Engineer: The target is a DUF4367 domain-containing protein from Domibacillus.

Target sequence: MKEGFLAFGFFIILGLLSGCNQQTIEEIDTAQFKQFMEDEESGFVALTYYTDQEAENMARVTKVLKDNKQFTKHFSYVKQNTENDRHFLYNNSIEQNTETLAYYKKGILWEEFNFPREWDSEEMMKLHKFVKKIKMQES

Starting minibinder: SEREIARAHRAKADELREAIEELGFDEDDPHTKALRRLYRQVDKVFDLARAVAAAGGGERPEAREEFQRAARALRKNLDILERLIREARRR

Predicted complex (target, then binder):
């Protein structure tokens, strides 16, 4: 009974997060990221590194993006750097820093927001201002 | 030669730097930041040109392919940034 309750609650939480994030986030691999830049696409890319912070960082980012009717691609450094290459980003011509939400303009890294170590109302306001600035530039 | 190509790309980056300065964009402007990142790509292209020159005969074809990929990517990005600078100048 306790195990079933715990597993049920865990599945509900995962289902809710997945449902909300699927409308705002596209998961991409290394080839897709390089193609995005080669195709001169414009848009947001979230580049995550710390696996223990990824879920919160992506939840905070998607909340703000959804409020502004924006989408992002998501690139997980750890999932993609399977060979543990310490020069992975350099070798793939990715200029974006880890733990950032960036905006690309025609395939060029344009603006970048660093994820805070801890989220609070001030950091959420900074993220809102960042996204709104990009919206105004692109309107 | 690879070095000549690298120098041509650096000269183009220098032209874009002058255009950015004429527009009065400061160090926090996205055009200026993008150019700074492109100078790091210029440095990469120079490093790869040196690697081609230092490569043994069996290693040189692979070194050349890596150089060509980086040089093509840099040229494309310089052209894109130039277009974005021209758009900003018209505004």
């Amino acid at each position: 009974m306790k195990e079933g309750f715990l597993a049920f609650g865990f599945f509900i939480i995962l289902g809710l997060l997945s449902g909300c994030n699927q409308q705002t986030i596209e998961e991409i691999d290394t080839a897709q990221f390089k193609q995005f830049m080669e195709d001169e696409e414009s848009g947001f890319v979230a580049l995550t590194y710390y696996t223990d912070q990824e879920a919160e960082n992506m939840a905070r980012v998607t909340k703000v993006l959804k409020d502004n009717k924006q989408f992002t691609k998501h690139f997980s450094y750890v999932k993609q750097n399977t060979e543990n290459d310490r020069h992975f980003l350099y070798n793939n011509s990715i200029e974006q820093n880890t733990e950032t939400l960036a905006y690309y303009k025609k395939g060029i890294l344009w603006e970048e927001f660093n994820f805070p170590r801890e989220w609070d109302s001030e950091e959420m306001m900074k993220l809102h201002k960042f996204v709104k600035k990009i919206k105004m530039q692109e309107s | 030669s690879e070095r000549e190509i690298a120098r041509a790309h650096r000269a183009k980056a220098d032209e874009l730097r002058e255009a950015i300065e004429e527009l009065g964009f400061d160090e926090d402007d996205p055009h200026t930041k993008a150019l700074r990142r492109l100078y790091r790509q210029v440095d990469k292209v120079f490093d790869l040109a040196r690697a081609v020159a230092a490569a043994g005969g069996g290693e040189r074809p692979e070194a050349r392919e890596e150089f060509q990929r980086a040089a093509r990517a840099l040229r494309k990005n310089l052209d894109i940034l130039e277009r974005l600078i021209r758009e900003a100048r018209r505004r």

Analyst: Nothing here is measured in a lab: every structure is predicted, and each effect is judged by a computed interface score.

Engineer: What does p.His31Ile/p.Lys44Trp do in the binder's second helix?

Analyst: It underperforms the starting design in silico. Ile31 rests on target Trp110, as histidine did. Trp44 lies against target His87 and Tyr90 but loses the lysine's hydrogen bond to the Tyr90 backbone. That loss may outweigh new contacts with target Glu95 and Glu111, though either change could be responsible.

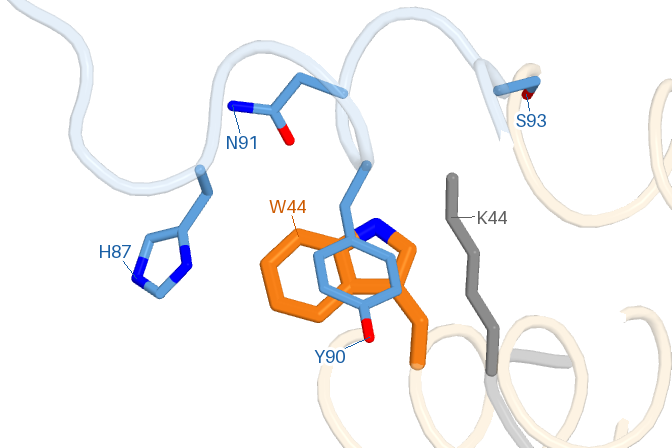
The p.Lys44Trp change beside target His87, Tyr90, Asn91 and Ser93, with the old side chain gray, the new one orange and target residues blue. The close-ups each come from a single predicted structure, whose polar contacts are dashed; the text counts only contacts that most of the models share.

Engineer: What about reversing a charge in the third helix with p.Arg75Glu?

Analyst: Predicted binding is essentially unchanged. Neither side chain makes lasting contact with the target, which probably explains the tolerance. The starting design remains the incumbent.

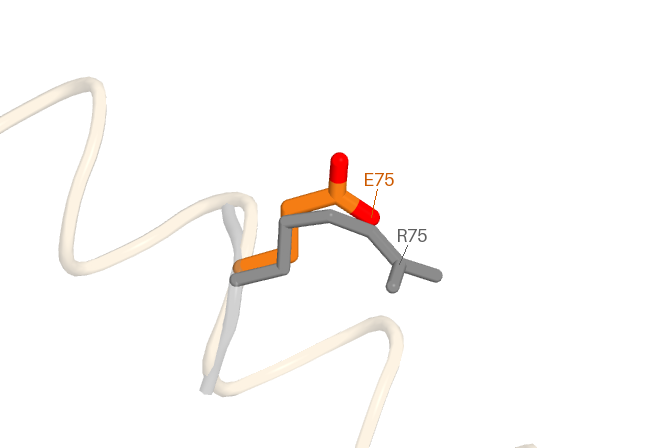
The p.Arg75Glu change, with no target residue near enough to draw.

Engineer: And replacing two arginines, p.Arg37Phe/p.Arg83Gln?

Analyst: Predicted binding is sharply reduced, and the binder cannot be placed reliably. In the incumbent, Arg37 lies against target Glu95 and Leu109 and hydrogen-bonds to the Leu109 backbone, while Arg83 forms a salt bridge with target Glu40. Phenylalanine cannot donate that hydrogen bond, and glutamine lacks the charge.

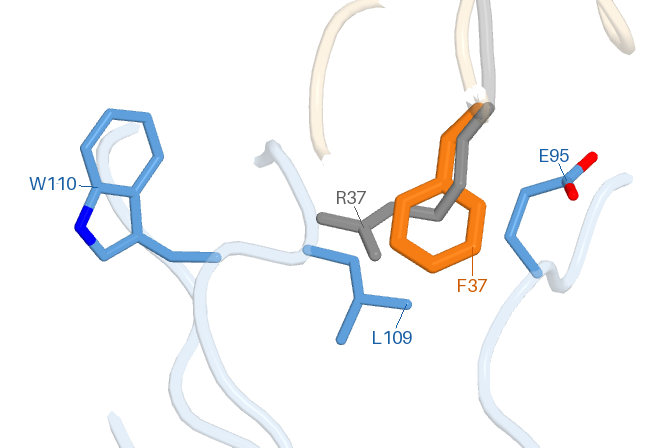
The p.Arg37Phe change with target Glu95, Leu109 and Trp110.

Engineer: Suppose the pairing is p.Lys33Glu/p.Arg37Phe instead?

Analyst: This is far inferior by the score, again without a dependable pose. Binder Lys33 only grazes target Glu111, but a glutamate there could be repelled. Phe37 is common to both variants, which suggests that Arg37 matters without proving it.

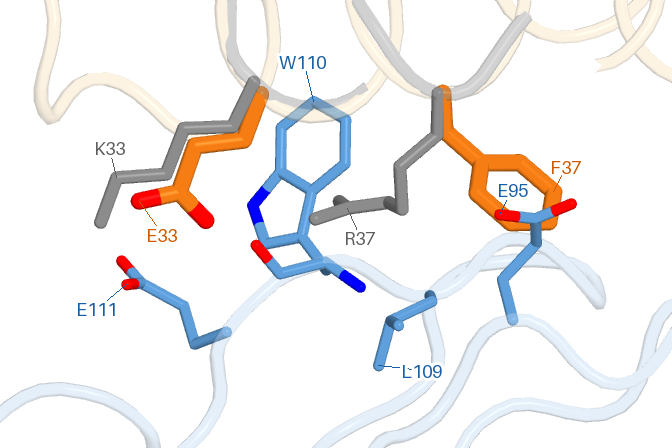
The p.Lys33Glu/p.Arg37Phe variant laid onto the incumbent's pose, with target Glu95, Leu109, Trp110 and Glu111.

Engineer: How does p.Leu81Phe/p.Leu84Met fare in the third helix?

Analyst: It is predicted to destabilize the complex greatly. Met84 keeps the leucine's contacts with target Lys105, Lys106 and Trp110. Leu81 brushes target Ile108 and Trp110, and Phe81 brushes only Ile108. Such small differences don't explain the drop.

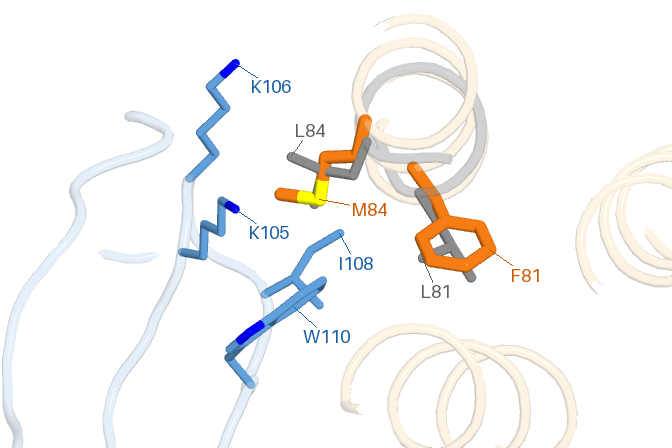
The p.Leu81Phe/p.Leu84Met changes with target Lys105, Lys106, Ile108 and Trp110.

Engineer: What happens with p.Leu38Phe/p.Lys76Arg?

Analyst: It outperforms the incumbent in silico and takes its place. Leu38 had no stable target contact, whereas the larger Phe38 reaches Ile108 on a target strand, plausibly burying more nonpolar surface. Arg76 leans on target Glu38, giving up the lysine's hydrogen bond to that residue's backbone and its contact with target Glu40. This variant alone cannot divide the credit.

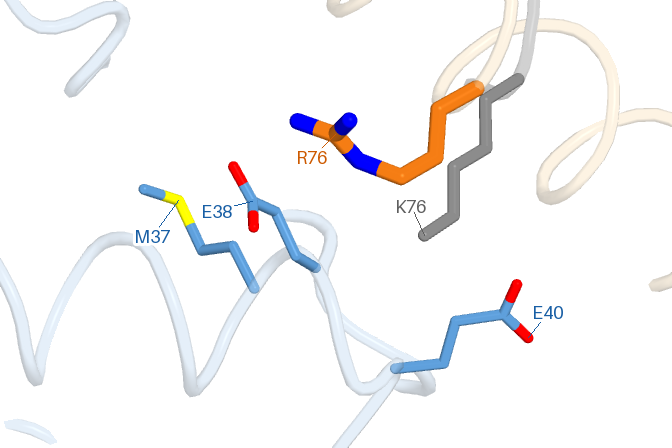
The p.Lys76Arg change with target Met37, Glu38 and Glu40.

Engineer: On that new incumbent, what about p.Glu21Pro/p.Ile80Arg?

Analyst: Predicted binding falls steeply. Binder Ile80 nestles against target Glu40, Lys106 and Ile108, but the pose shifts and Arg80 holds none of them. A long, charged side chain may not fit there. Position 21 is off the interface, although proline could disturb the first helix.

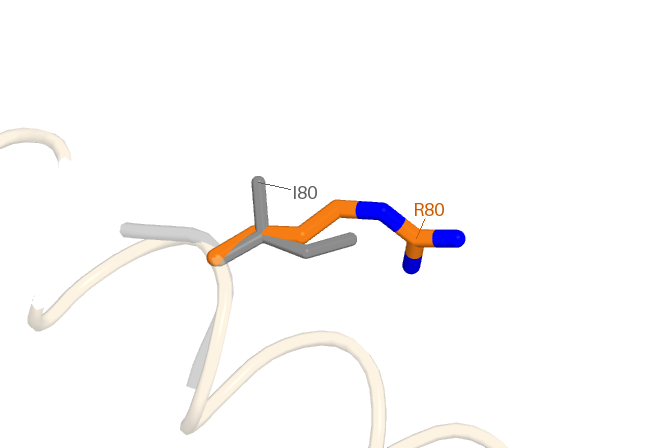
The p.Ile80Arg change, with the old binder laid onto the new pose and no target residue near enough to draw.

Engineer: And p.Pro30Leu/p.Ile80Glu?

Analyst: That underperforms by a wide margin, leaving the binder's placement uncertain. It replaces Pro30, which sits on target Trp110, and puts a negative charge where Ile80 meets target Glu40 and Ile108. Either could be costly.

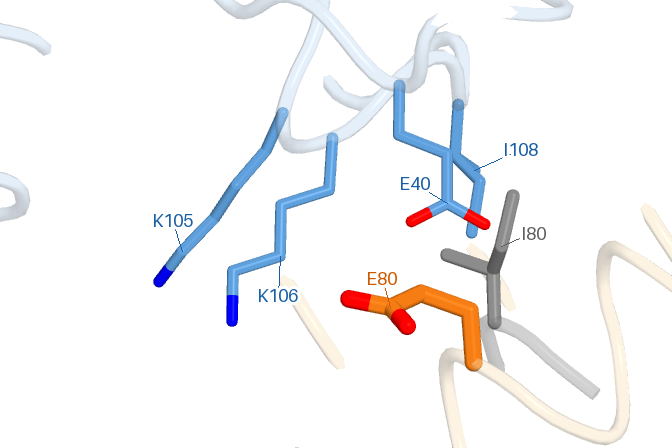
The p.Ile80Glu change with target Glu40, Lys105, Lys106 and Ile108.

Engineer: What if two arginines become lysines, p.Arg40Lys/p.Arg76Lys?

Analyst: The two designs are about level by the score, so the incumbent stays. Binder position 40 has no persistent contact in either. Lys76 regains the hydrogen bond to the backbone of target Glu38 and makes a salt bridge with target Glu40. Either basic residue seems to suit this acidic patch, hinting that Phe38 supplied the earlier gain.

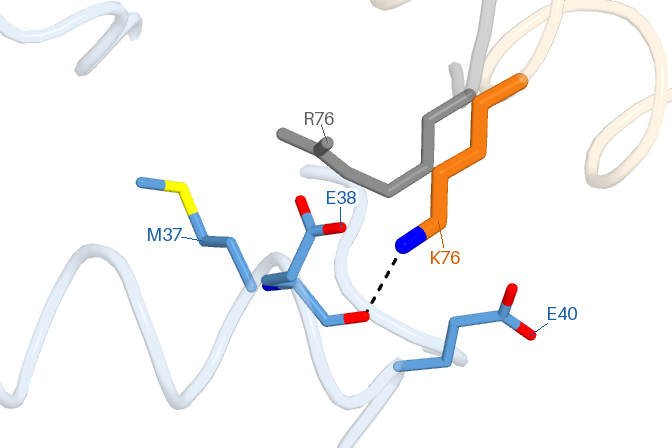
The p.Arg76Lys change with target Met37, Glu38 and Glu40.

Engineer: How about p.Ile80Arg/p.Glu87Asp?

Analyst: It is predicted to destabilize the complex severely, and no trustworthy pose emerges. Besides removing Ile80, it shortens binder Glu87, which forms a salt bridge with target Lys106. Aspartate keeps the charge but might not reach.

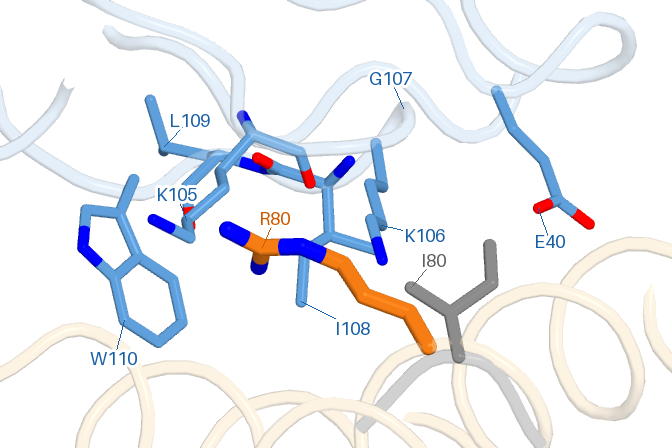
The p.Ile80Arg change laid onto the incumbent's pose, with target Glu40 and the stretch from Lys105 to Trp110.

Engineer: And p.Arg36Glu/p.Ile80Arg?

Analyst: Predicted binding is again much reduced, with no settled placement. Binder Arg36 has no regular target contact to lose. Arg80 has now accompanied a large drop with three different partners, making it the likeliest cause.

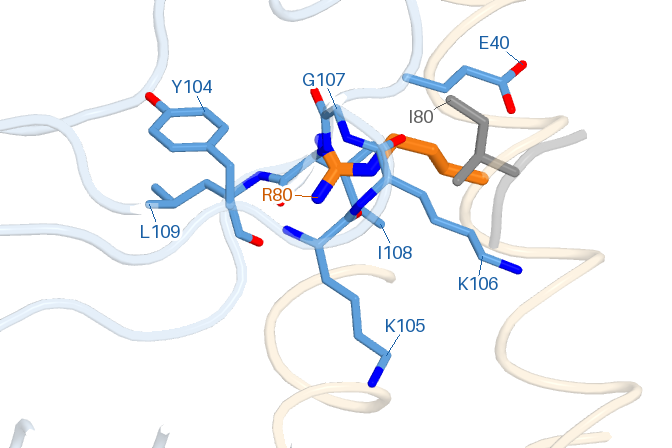
The p.Ile80Arg change laid onto the incumbent's pose, with target Glu40 and the stretch from Tyr104 to Leu109.

Engineer: What does p.Ile80Asp/p.Glu87Trp give?

Analyst: A far inferior design by the score, whose pose is unreliable. Asp80 would bring a carboxylate near target Glu40 in place of a nonpolar contact, and Trp87 cannot form the salt bridge with target Lys106. Their effects can't be separated.

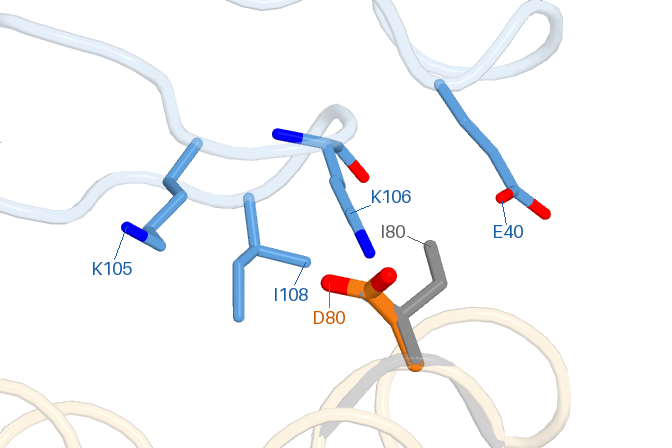
The p.Ile80Asp change laid onto the incumbent's pose, with target Glu40, Lys105, Lys106 and Ile108.

Engineer: What about p.Arg76Lys/p.Ile80Leu, which preserves the chemistry at both positions?

Analyst: It underperforms heavily in silico. Leu80 touches the same target residues as isoleucine, and Lys76 again engages target Glu38 and Glu40, so the contacts offer no explanation. Since Lys76 was tolerated earlier, suspicion falls on leucine, which branches one carbon farther from the backbone and may fit differently.

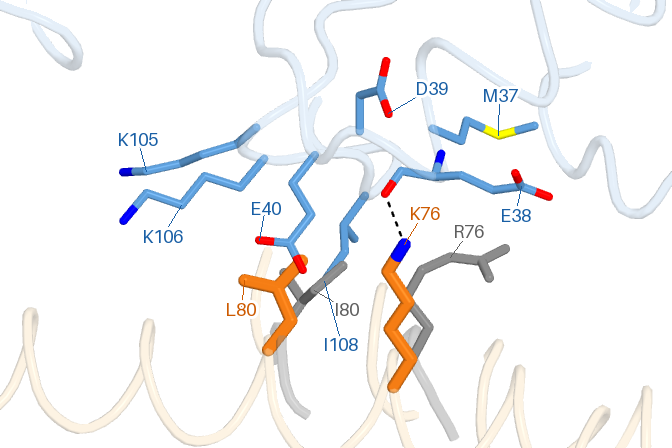
The p.Arg76Lys/p.Ile80Leu changes with target Met37 through Glu40, Lys105, Lys106 and Ile108.

Engineer: And p.Ile80Ser alone?

Analyst: Predicted binding is plainly reduced. Ser80 hydrogen-bonds to target Glu40 and the backbone of target Lys106, and still touches Ile108. Those polar bonds apparently don't repay the loss of isoleucine's nonpolar bulk.

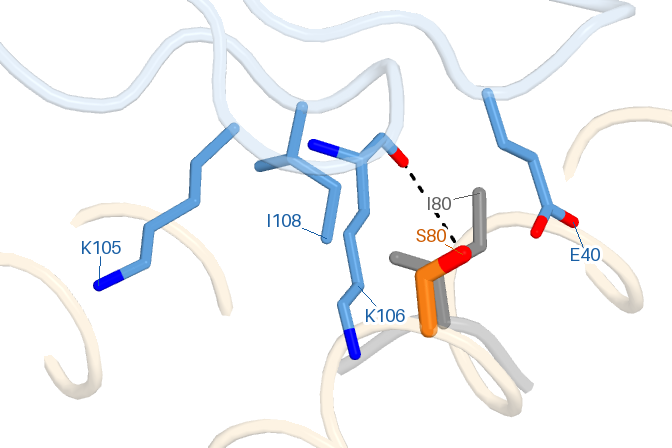
The p.Ile80Ser change with target Glu40, Lys105, Lys106 and Ile108.

Engineer: What comes of p.Arg76Val/p.Arg83His?

Analyst: The complex is predicted to be greatly destabilized, with no clear docking position. The incumbent's Arg76 rests on target Glu38, and its Arg83 pairs with target Glu40. Valine and the mostly neutral histidine are both shorter, and probably leave this acidic patch without positive partners.

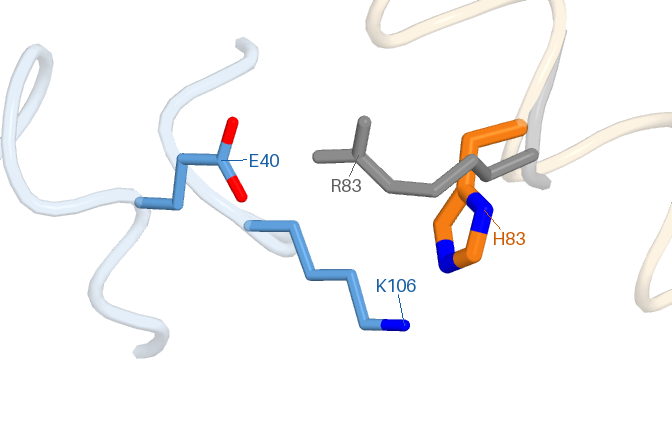
The p.Arg83His change with target Glu40 and Lys106.

Engineer: How does p.Ile80Val/p.Arg86Glu compare?

Analyst: It is superior by the score and becomes the incumbent. Val80 keeps the contacts with target Glu40, Lys106 and Ile108. Like isoleucine, it is nonpolar and branches at the beta carbon, which may be the shape this site prefers. Position 86 stays clear of the target, but its charge reversal could contribute, so neither change earns sole credit.

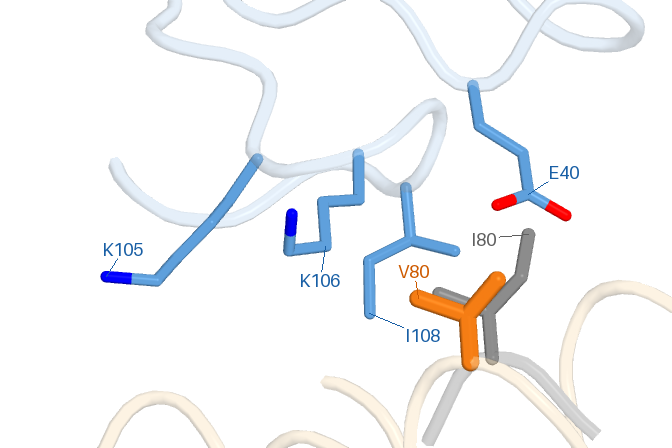
The p.Ile80Val change with target Glu40, Lys105, Lys106 and Ile108.

Engineer: From there, what about p.Ala34Val/p.Arg76Asn?

Analyst: This variant underperforms in silico. Ala34 only skims target Ile108 and Leu109, whereas Val34 presses on Trp110. Asn76, however, loses the arginine's contact with target Glu38. Binder Lys44, Asn77 and Val80 also lose their respective contacts with target Tyr90, Ile108 and Glu40. Extra bulk at 34 or the missing charge at 76 may loosen the fit.

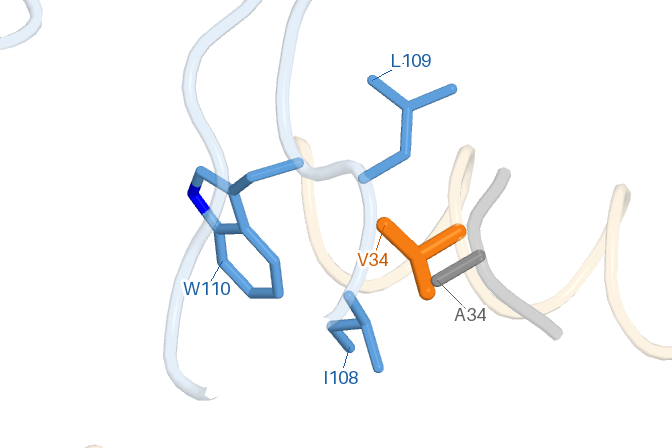
The p.Ala34Val change with target Ile108, Leu109 and Trp110.

Engineer: What does p.Ala73Ile do in the third helix?

Analyst: Predicted binding is improved, and this becomes the incumbent. Alanine made no sustained target contact, while Ile73 reaches target Asn92 and Ser93, where a helix gives way to a loop. As the only change, it gets the credit, probably because it fills space at the interface.

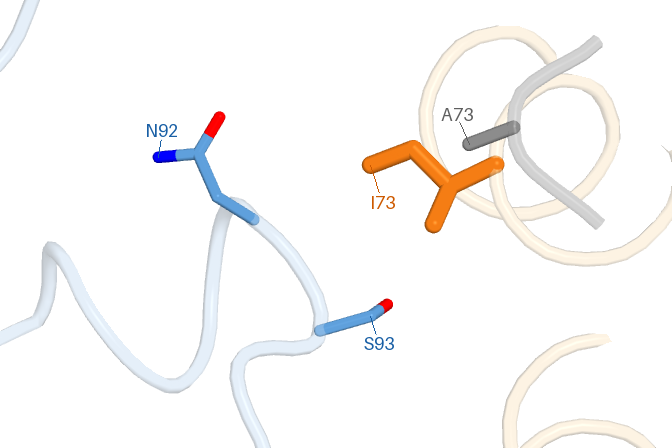
The p.Ala73Ile change with target Asn92 and Ser93.

Engineer: And p.Pro30Phe in the second helix?

Analyst: It is predicted to destabilize the complex strongly, so the incumbent stays. Phe30 keeps proline's contact with target Trp110 and adds Ile108. But binder His31 loses target Trp110, Ile73 loses Ser93, and Leu84 loses Ile108. The bulky ring may displace the rest of the interface, or proline's rigidity may be missed.

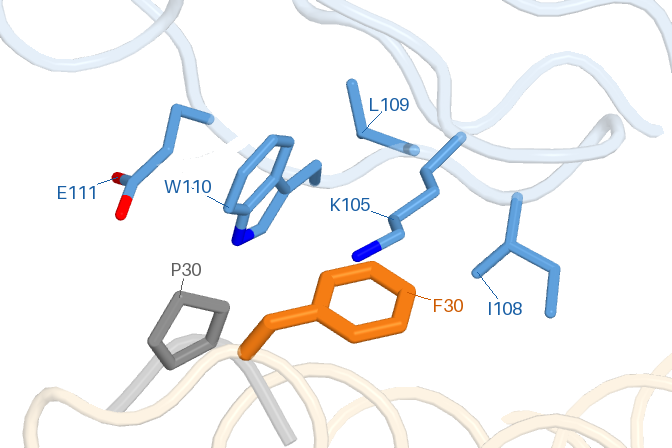
The p.Pro30Phe change with target Lys105, Ile108, Leu109, Trp110 and Glu111.

Engineer: Which design comes out best overall?

Analyst: The one carrying p.Leu38Phe/p.Ala73Ile/p.Lys76Arg/p.Ile80Val/p.Arg86Glu. It far outperforms the start in silico, and its interface is predicted with confidence.

Final sequence: SEREIARAHRAKADELREAIEELGFDEDDPHTKALRRFYRQVDKVFDLARAVAAAGGGERPEAREEFQRAARILRRNLDVLERLIEEARRR

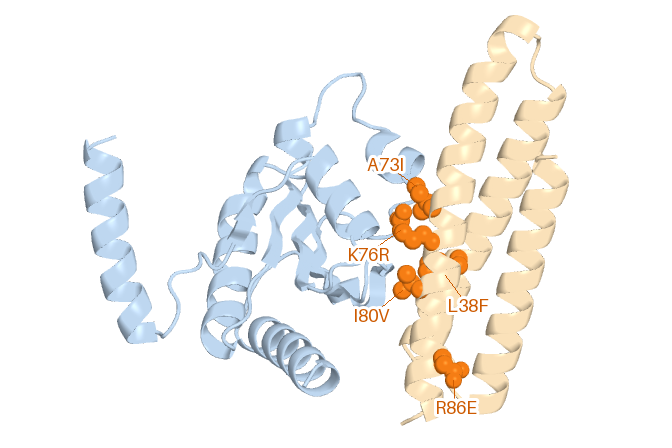
The final complex, with the target pale blue, the binder pale orange and side chains that differ from the start as orange spheres.

Engineer: So what does this target want from a binder?

Analyst: The predictions favor close, mostly nonpolar cover for target Ile108 and Trp110. Binder Phe38, Asn77, Val80, Leu81 and Leu84 surround Ile108, while Pro30, His31 and Leu84 meet Trp110. Position 80 appears to need a beta-branched, nonpolar residue, valine or isoleucine. Isoleucine at 73 usefully extends the interface to target Asn92 and Ser93.

Around that core, they favor complementary charges and hydrogen bonds, though the evidence comes from paired changes. Binder Arg37 and Lys44 bond to the backbones of target Leu109 and Tyr90. Arginine or lysine at 76, with Arg83, serves target Glu38 and Glu40, and binder Glu87 pairs with target Lys106. In the final model, binder Lys33 and Arg40 also form salt bridges with target Glu111 and Glu95.

The predictions argue against charged residues, serine or leucine at 80, phenylalanine at 30 or 37, the combination of Phe81 and Met84, and stripping the positive charges that face the target's glutamates. Added bulk is favored where it reaches the target without displacing existing contacts.